Mutating a nanobody against a cyanobacterial dehydrogenase domain

The starting design was a nanobody set against a UDP-glucose/GDP-mannose dehydrogenase C-terminal domain-containing protein from Cyanophyceae. Every structure and outcome here reflects a computed prediction of the interface, and none came from an experiment.

Target: MIAVDKLQQSLKILKGKTIGLLGLTFKPDTDDMRDAPSLDLIQELNRLGAKVKAYDPIISQSGMRHGLTGVVVETDPERLADGCDALVLVTDWKQFEKLDYGKMAKSMEHNLFVDGRNFCDRKELEAAGFQYVGIGH

Starting nanobody: QVQLQESGGGLVQPGGSLRLSCAASGSIPRDNWMGWYRQAPGKQREPVAISNRGGYTMYAEPVKGRFTISRDNAQNKVYLQMNSLKPEDTAVYYCWLFEPDLEDESWGQGTQVTVSS

Modelled complex:
């Protein structure tokens, strides 16, 4: 699981760390089912002893919690960062390009950003104070 | 402005079936989720089933295996096939549309489903 490998490379031991997931579902206008909800990622992070927080526009707005055992679901994507050791971008929702990453970085324990979709602007994230890590195509 | 119109509700005996239909009209967002919520007397409105345009679906636990959501994207319609109905399914069923980029949602007026012997 490439995202977990990138997290371990930077944070080393994930036990006790808090990982914030930006997105949990695939984009509404795609038929690509390979990225069905991040259940495998959540399961692996939980197995490694990490705490998982998440925001997703569909899950947060609809109230659906199916398959999200062991995840704290946030309703405000900028508050997702509070207390996190890393953020992982899982789904490339357009609204995630408009978040105040400077504010989010100030509330985090470590400023690691793993971009699982290579969606965000590296320069913007680095200027906001993040260590930006992309994942291969 | 999006308008949502439900149909297909009614009175049915336990074990029976109903098919709900919802037509969306007006300024329908290109990116959307559609689905169904329900509200029983004295309870909060709760999600039942939702689907994106690509056919990914999510169901509330109480309805899994009994209800099926489907969409006709060309006609901007969503359907809920409700099988093996139980008295606990009695509620007003609301069509729901959500535009995730603007976090904007629209609701229908509701259709009553009553499951009673």
């Amino acid at each position: 699981m490439i995202a977990v490998d990138k997290l371990q490379q930077s944070l080393k031991i994930l036990k006790g760390k808090t990982i914030g997931l930006l997105g949990l579902t695939f984009k509404p206008d795609t038929d690509d089912m390979r990225d069905a909800p991040s259940l495998d990622l959540i399961q692996e992070l939980n197995r490694l002893g990490a705490k998982v927080k998440a925001y997703d526009p569909i899950i947060s707005q609809s109230g659906m919690r199916h398959g999200l055992t062991g995840v704290v679901v946030e309703t405000d994507p900028e508050r997702l960062a509070d207390g996190c050791d890393a953020l992982v971008l899982v789904t490339d929702w357009k609204q995630f390009e408009k978040l105040d990453y400077g504010k989010m970085a100030k509330s985090m324990e470590h400023n690691l950003f793993v971009d699982g979709r290579n969606f965000c602007d590296r320069k913007e994230l680095e200027a906001a104070g993040f260590q930006y890590v992309g994942i291969g195509h | 402005q999006v308008q949502l119109q439900e149909s297909g509700g009614g009175l049915v005996q336990p074990g029976g079936s109903l098919r709900l239909s919802c037509a969306a009209s007006g300024s329908i967002p290109r990116d959307n989720w559609m689905g169904w919520y329900r509200q029983a007397p004295g309870k909060q409105r709760e999600p039942v089933a939702i689907s994106n345009r690509g056919g990914y679906t999510m169901y509330a636990e109480p309805v899994k295996g009994r209800f099926t959501i489907s969409r006709d994207n060309a006609q901007n319609k969503v359907y809920l096939q409700m099988n093996s109905l139980k008295p606990e399914d009695t509620a007003v069923y609301y069509c729901w549309l959500f535009e995730p980029d603007l976090e904007d949602e629209s609701w229908g007026q509701g259709t009553q489903v009553t499951v009673s012997s």

Numbering runs sequentially along each chain, without an antibody scheme. The binder's CDR3 lay across the target's Pro57, Ile58, Gln61 and Trp93 to Gln95. CDR1 met the target's Pro28 loop, while CDR2 and the framework reached target Ile59, Met64 and His66. Each round mutated one binder residue in the best design so far and was judged against that design.

1. Tyrosine went in place of CDR3's Pro100, which packed on target Pro28 and Trp93 and made a backbone hydrogen bond to Gln95. Predicted binding was about the same, and proline stayed. Tyrosine kept the packing but lost that bond, perhaps offset by a new one between binder Gly54 and target Pro28.

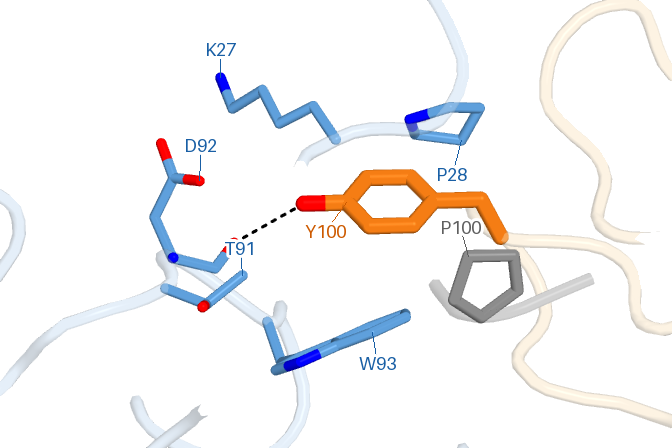
Tyrosine (orange) in place of Pro100 (gray, overlaid on the new pose), with target Lys27, Pro28 and Trp93 in blue. These views use one predicted model apiece and draw its polar contacts as dashes; the text counts only contacts that most of the models share.

2. Methionine was tried in place of CDR1's Trp33, which rested on target Pro28 and Ile58. The variant was predicted to bind worse and could not be placed reliably. A thin, flexible chain probably could not replace the broad ring between these hydrophobic residues.

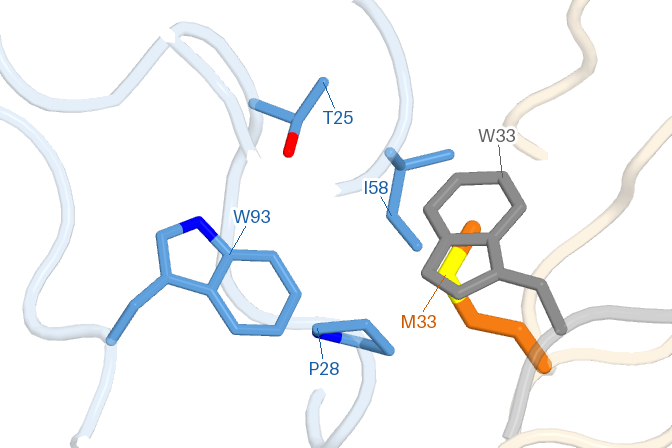
Methionine in place of Trp33, with target Pro28 and Ile58.

3. Phenylalanine took the place of CDR2's Tyr56, which only grazed target Met33. This was computed to be unfavorable, leaving the binding mode uncertain. The sparse contacts did not explain why losing the hydroxyl mattered.

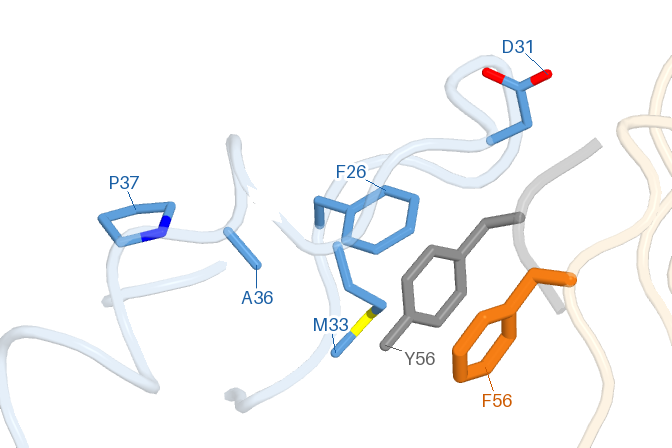
Phenylalanine in place of Tyr56, with target Phe26 and Met33.

4. Isoleucine went in place of CDR3's Asp101, which lay against target Lys94. Predicted binding worsened, and no dependable pose emerged. The mutation may have given up attraction to the lysine without adding useful packing.

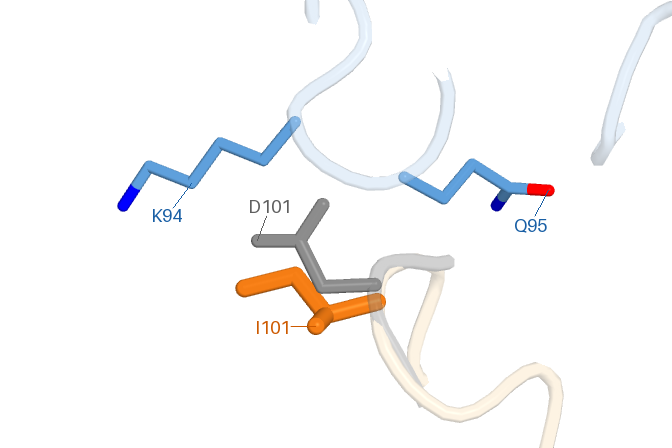
Isoleucine in place of Asp101, overlaid on the earlier pose, with target Lys94 and Gln95.

5. Threonine was next in place of Asp101, beside the same target lysine. It too was predicted to bind worse, with an uncertain pose. Both replacements branch close to the backbone, a shape that may have suited this loop poorly.

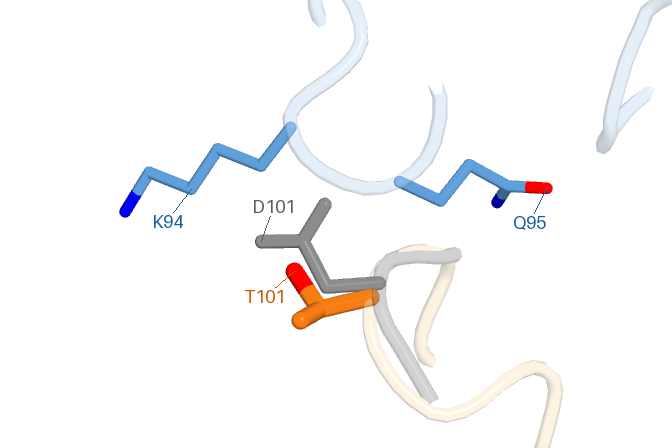
Threonine in place of Asp101, overlaid on the earlier pose, with target Lys94 and Gln95.

6. Phenylalanine was put in place of CDR2's Asn52, which lightly touched target Phe26, Lys27, Pro28 and Thr30. The mutation was computed to be unfavorable, and no clear placement was found. A bulky nonpolar ring probably fitted badly against the loop's polar backbone.

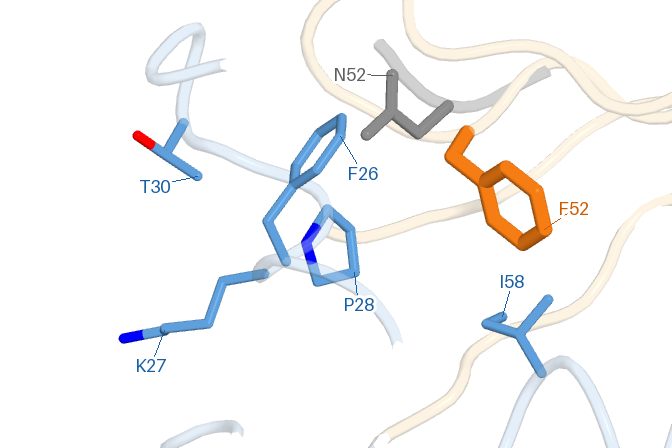
Phenylalanine in place of Asn52, overlaid on the earlier pose, with target Phe26, Lys27, Pro28 and Thr30.

7. Leucine went in place of CDR3's Glu103, which hydrogen-bonded to target Tyr55 and Gln95. The variant was predicted to bind better and became the best design so far. Leucine only brushed those residues and target Pro57. Possibly a nonpolar side chain was easier to shield from water here than a charged one.

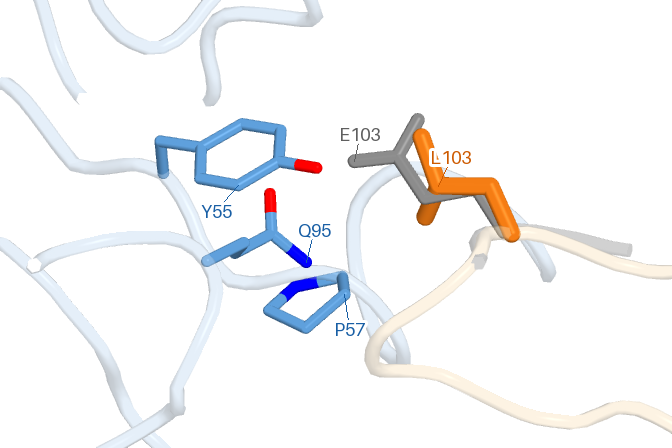
Leucine in place of Glu103, with target Tyr55, Pro57 and Gln95.

8. Glutamate was tried in place of Pro100, which now packed on target Pro57, Ile58 and Trp93 and retained its backbone bond to Gln95. Predicted binding worsened. Of those contacts, glutamate kept only Trp93. Binder Asp101 gained a salt bridge to target Lys94, apparently too little to repay the lost hydrophobic packing.

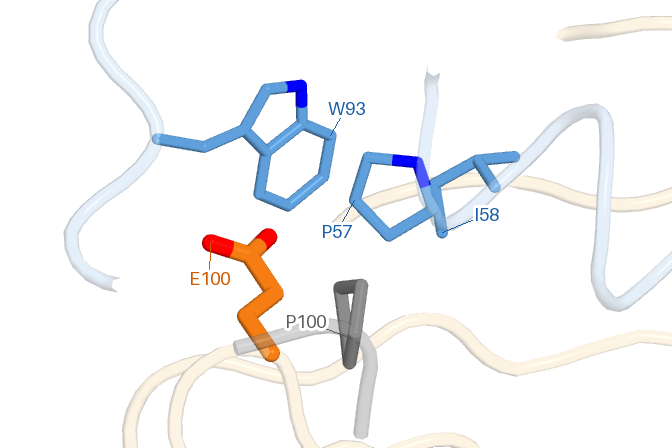
Glutamate in place of Pro100, with target Pro57, Ile58 and Trp93.

9. Tryptophan took the place of CDR2's Tyr59, at the fringe of target Met64 and His66. The computed outcome was essentially unchanged, so tyrosine stayed. The larger ring made the same glancing contacts, suggesting a peripheral position.

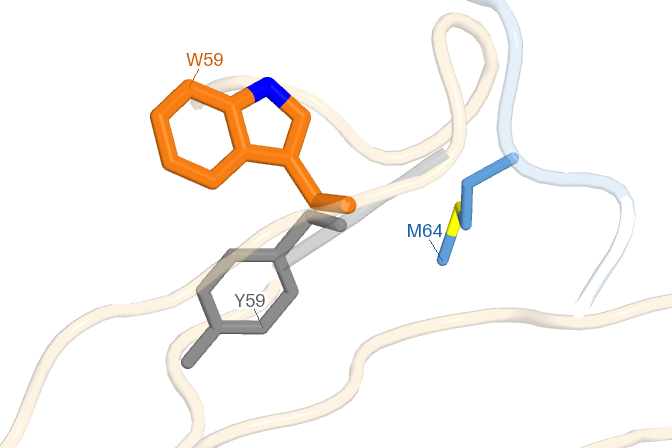
Tryptophan in place of Tyr59, with target Met64.

10. Tyrosine went in place of Asp101, which now both packed on target Lys94 and hydrogen-bonded to its backbone. This was computed to be favorable and was carried forward with Leu103. Tyrosine lost the bond but packed on target Pro28, Trp93 and Lys94, probably reaching surface that isoleucine and threonine could not. Elsewhere, binder Tyr37 and Arg53 gained hydrogen bonds to the backbones of target Ser62 and Pro28, respectively.

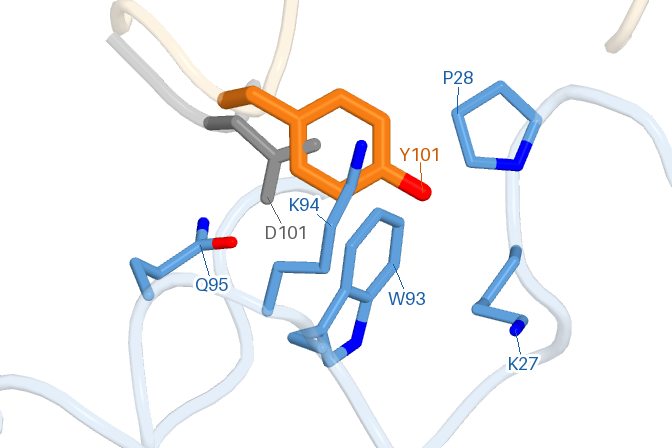
Tyrosine in place of Asp101, with target Pro28, Trp93 and Lys94.

11. Threonine was put in place of CDR2's Ile50, which sat against target Met64. The variant was predicted to bind far worse, with no trustworthy pose. A smaller, more polar side chain likely weakened a hydrophobic anchor.

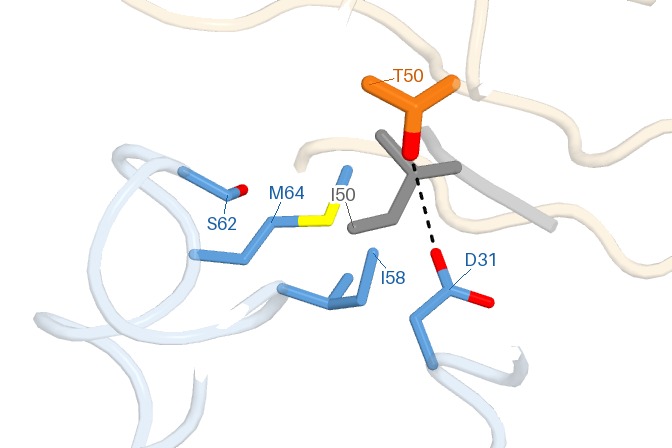
Threonine in place of Ile50, with target Ile58, Ser62 and Met64.

12. Methionine went in place of Tyr56, which now skimmed target Asp32, Met33, Arg34 and His66. Predicted binding improved, making this the best design so far. Methionine packed on target Phe26 and Met33. Its flexible chain may have settled into a hydrophobic patch that the rigid rings of tyrosine and phenylalanine fitted less well.

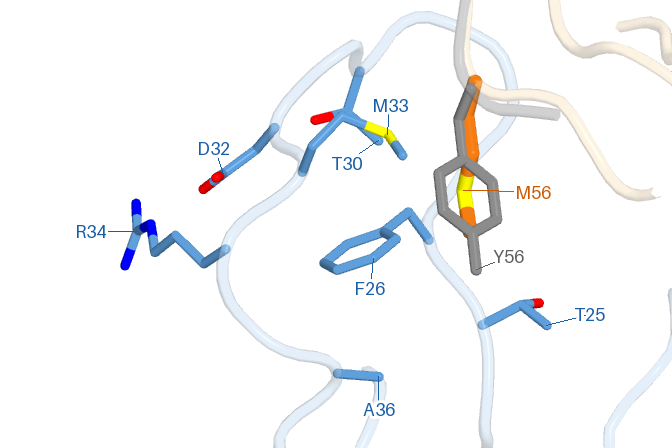
Methionine in place of Tyr56, with target Phe26 and Met33.

13. Leucine was tried in place of CDR3's Phe98, which covered target Pro57, Ile58 and Gln61. It was computed to be unfavorable. Leucine no longer packed on Pro57, although binder Leu103 took up that contact. Binder Gly54 and Tyr101 also lost contacts with target Pro28, suggesting that the larger ring helped seat the whole interface.

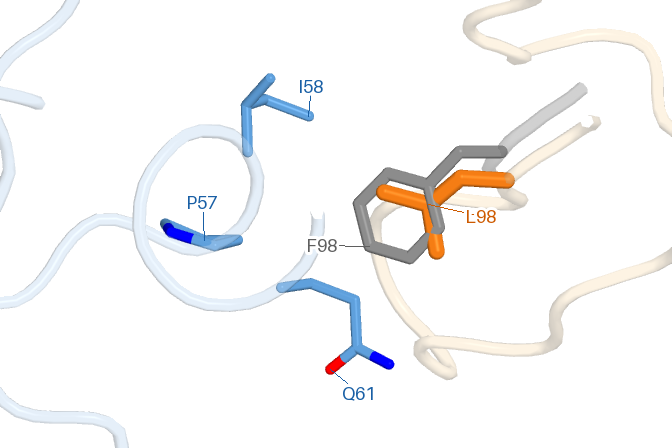
Leucine in place of Phe98, with target Pro57, Ile58 and Gln61.

14. Threonine took the place of Asn52, which by now hydrogen-bonded to the backbone of target Lys27, Pro28 and Thr30. Predicted binding fell sharply, and the pose became unreliable. Threonine, though polar, probably lacked the amide's reach and bonding geometry.

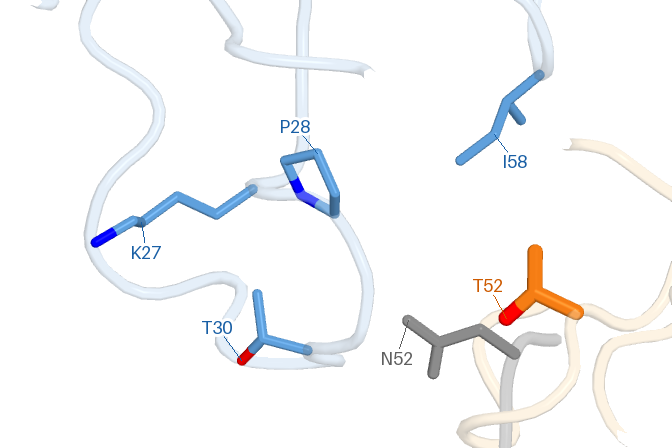
Threonine in place of Asn52, with target Lys27, Pro28 and Thr30.

15. Arginine went in place of Phe98, over target Pro57, Ile58 and Gln61. The variant was predicted to bind far worse and had no convincing placement. Like leucine it removed the aromatic ring, and its charge likely added a penalty on this largely nonpolar patch.

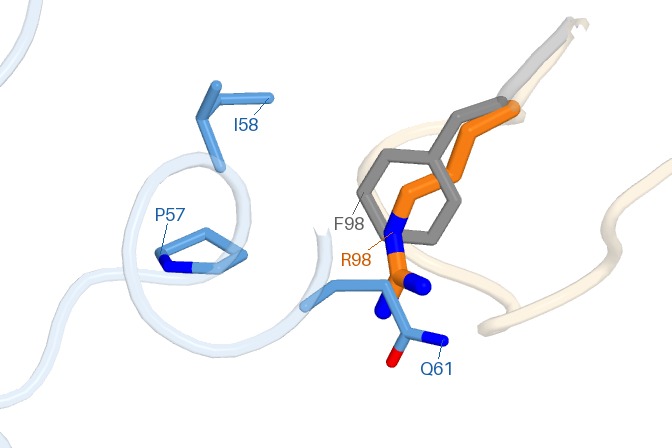
Arginine in place of Phe98, overlaid on the earlier pose, with target Pro57, Ile58 and Gln61.

16. Asparagine was put in place of Leu103, which just reached target Tyr55 and Pro57. This was computed to be strongly unfavorable. Asparagine held no consistent contact with the target. Together with glutamate, it suggested a preference for nonpolar residues here, though such light contacts did not explain so large a loss.

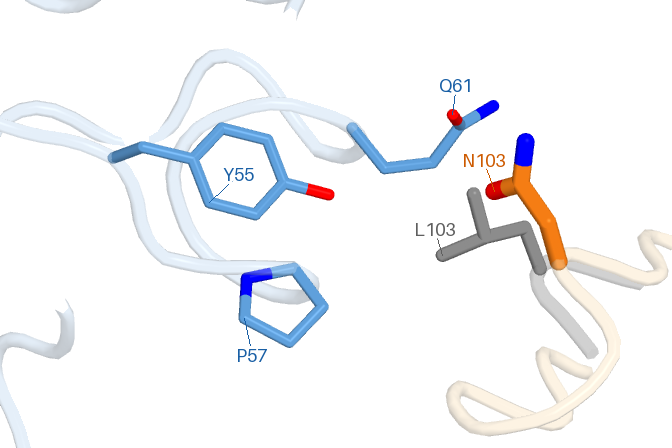
Asparagine in place of Leu103, with target Tyr55 and Pro57.

17. Threonine went in place of CDR1's Asp31, which packed on target Pro28 near the like-charged Asp29. Predicted binding worsened. Threonine only grazed Pro28, and binder Asn52 and Arg53 each lost a hydrogen bond to that loop. Supporting this network apparently mattered more than relieving the repulsion.

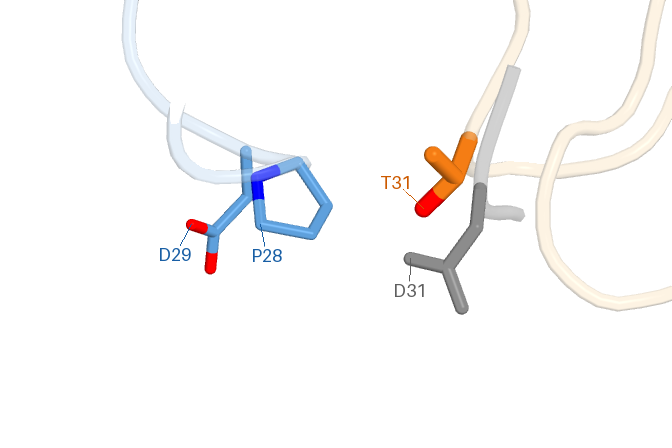
Threonine in place of binder Asp31, with target Pro28 and Asp29.

18. Arginine was tried in place of CDR2's Gly54, whose backbone hydrogen-bonded to that of target Pro28. The variant was predicted to bind worse. Arginine lost the bond and merely brushed target Thr30 and Asp31, while binder Trp33 and Asn52 stopped packing on Pro28. The close approach may have depended on glycine's small size or backbone freedom.

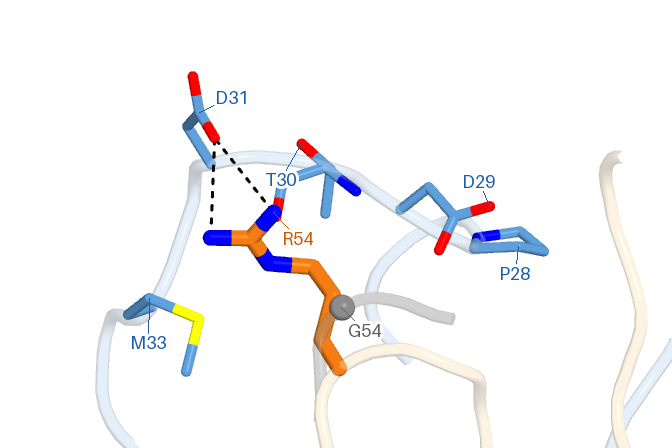
Arginine in place of Gly54, with target Pro28, Thr30 and Asp31.

The best design overall came from round 12 and carried Met56, Tyr101 and Leu103. It was predicted to bind far better than the start, with a confidently modelled interface.

Final nanobody: QVQLQESGGGLVQPGGSLRLSCAASGSIPRDNWMGWYRQAPGKQREPVAISNRGGMTMYAEPVKGRFTISRDNAQNKVYLQMNSLKPEDTAVYYCWLFEPYLLDESWGQGTQVTVSS

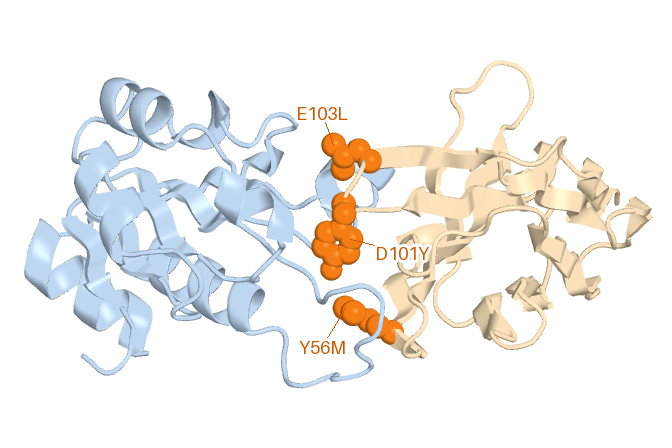
The final complex, with the target pale blue, the binder pale orange and the side chains changed from the start as orange spheres.

The predictions favored a binder that enclosed the target's Pro28 loop, with Asn52, Arg53 and Gly54 bonding to its backbone and Asp31, Trp33 and Tyr101 packing on the proline. Around this they favored hydrophobic cover: aromatic Phe98 on target Pro57 and Ile58, Ile50 on target Met64, and flexible Met56 on target Phe26 and Met33. Near target Trp93, they favored proline or tyrosine at binder position 100 and a long aromatic side chain at 101, with nonpolar leucine at 103 beside target Tyr55. They disfavored charge at binder positions 98 and 100, smaller side chains at 33, 50 and 98, short branched ones at 101, and the replacements tried for Asp31, Asn52 and Gly54.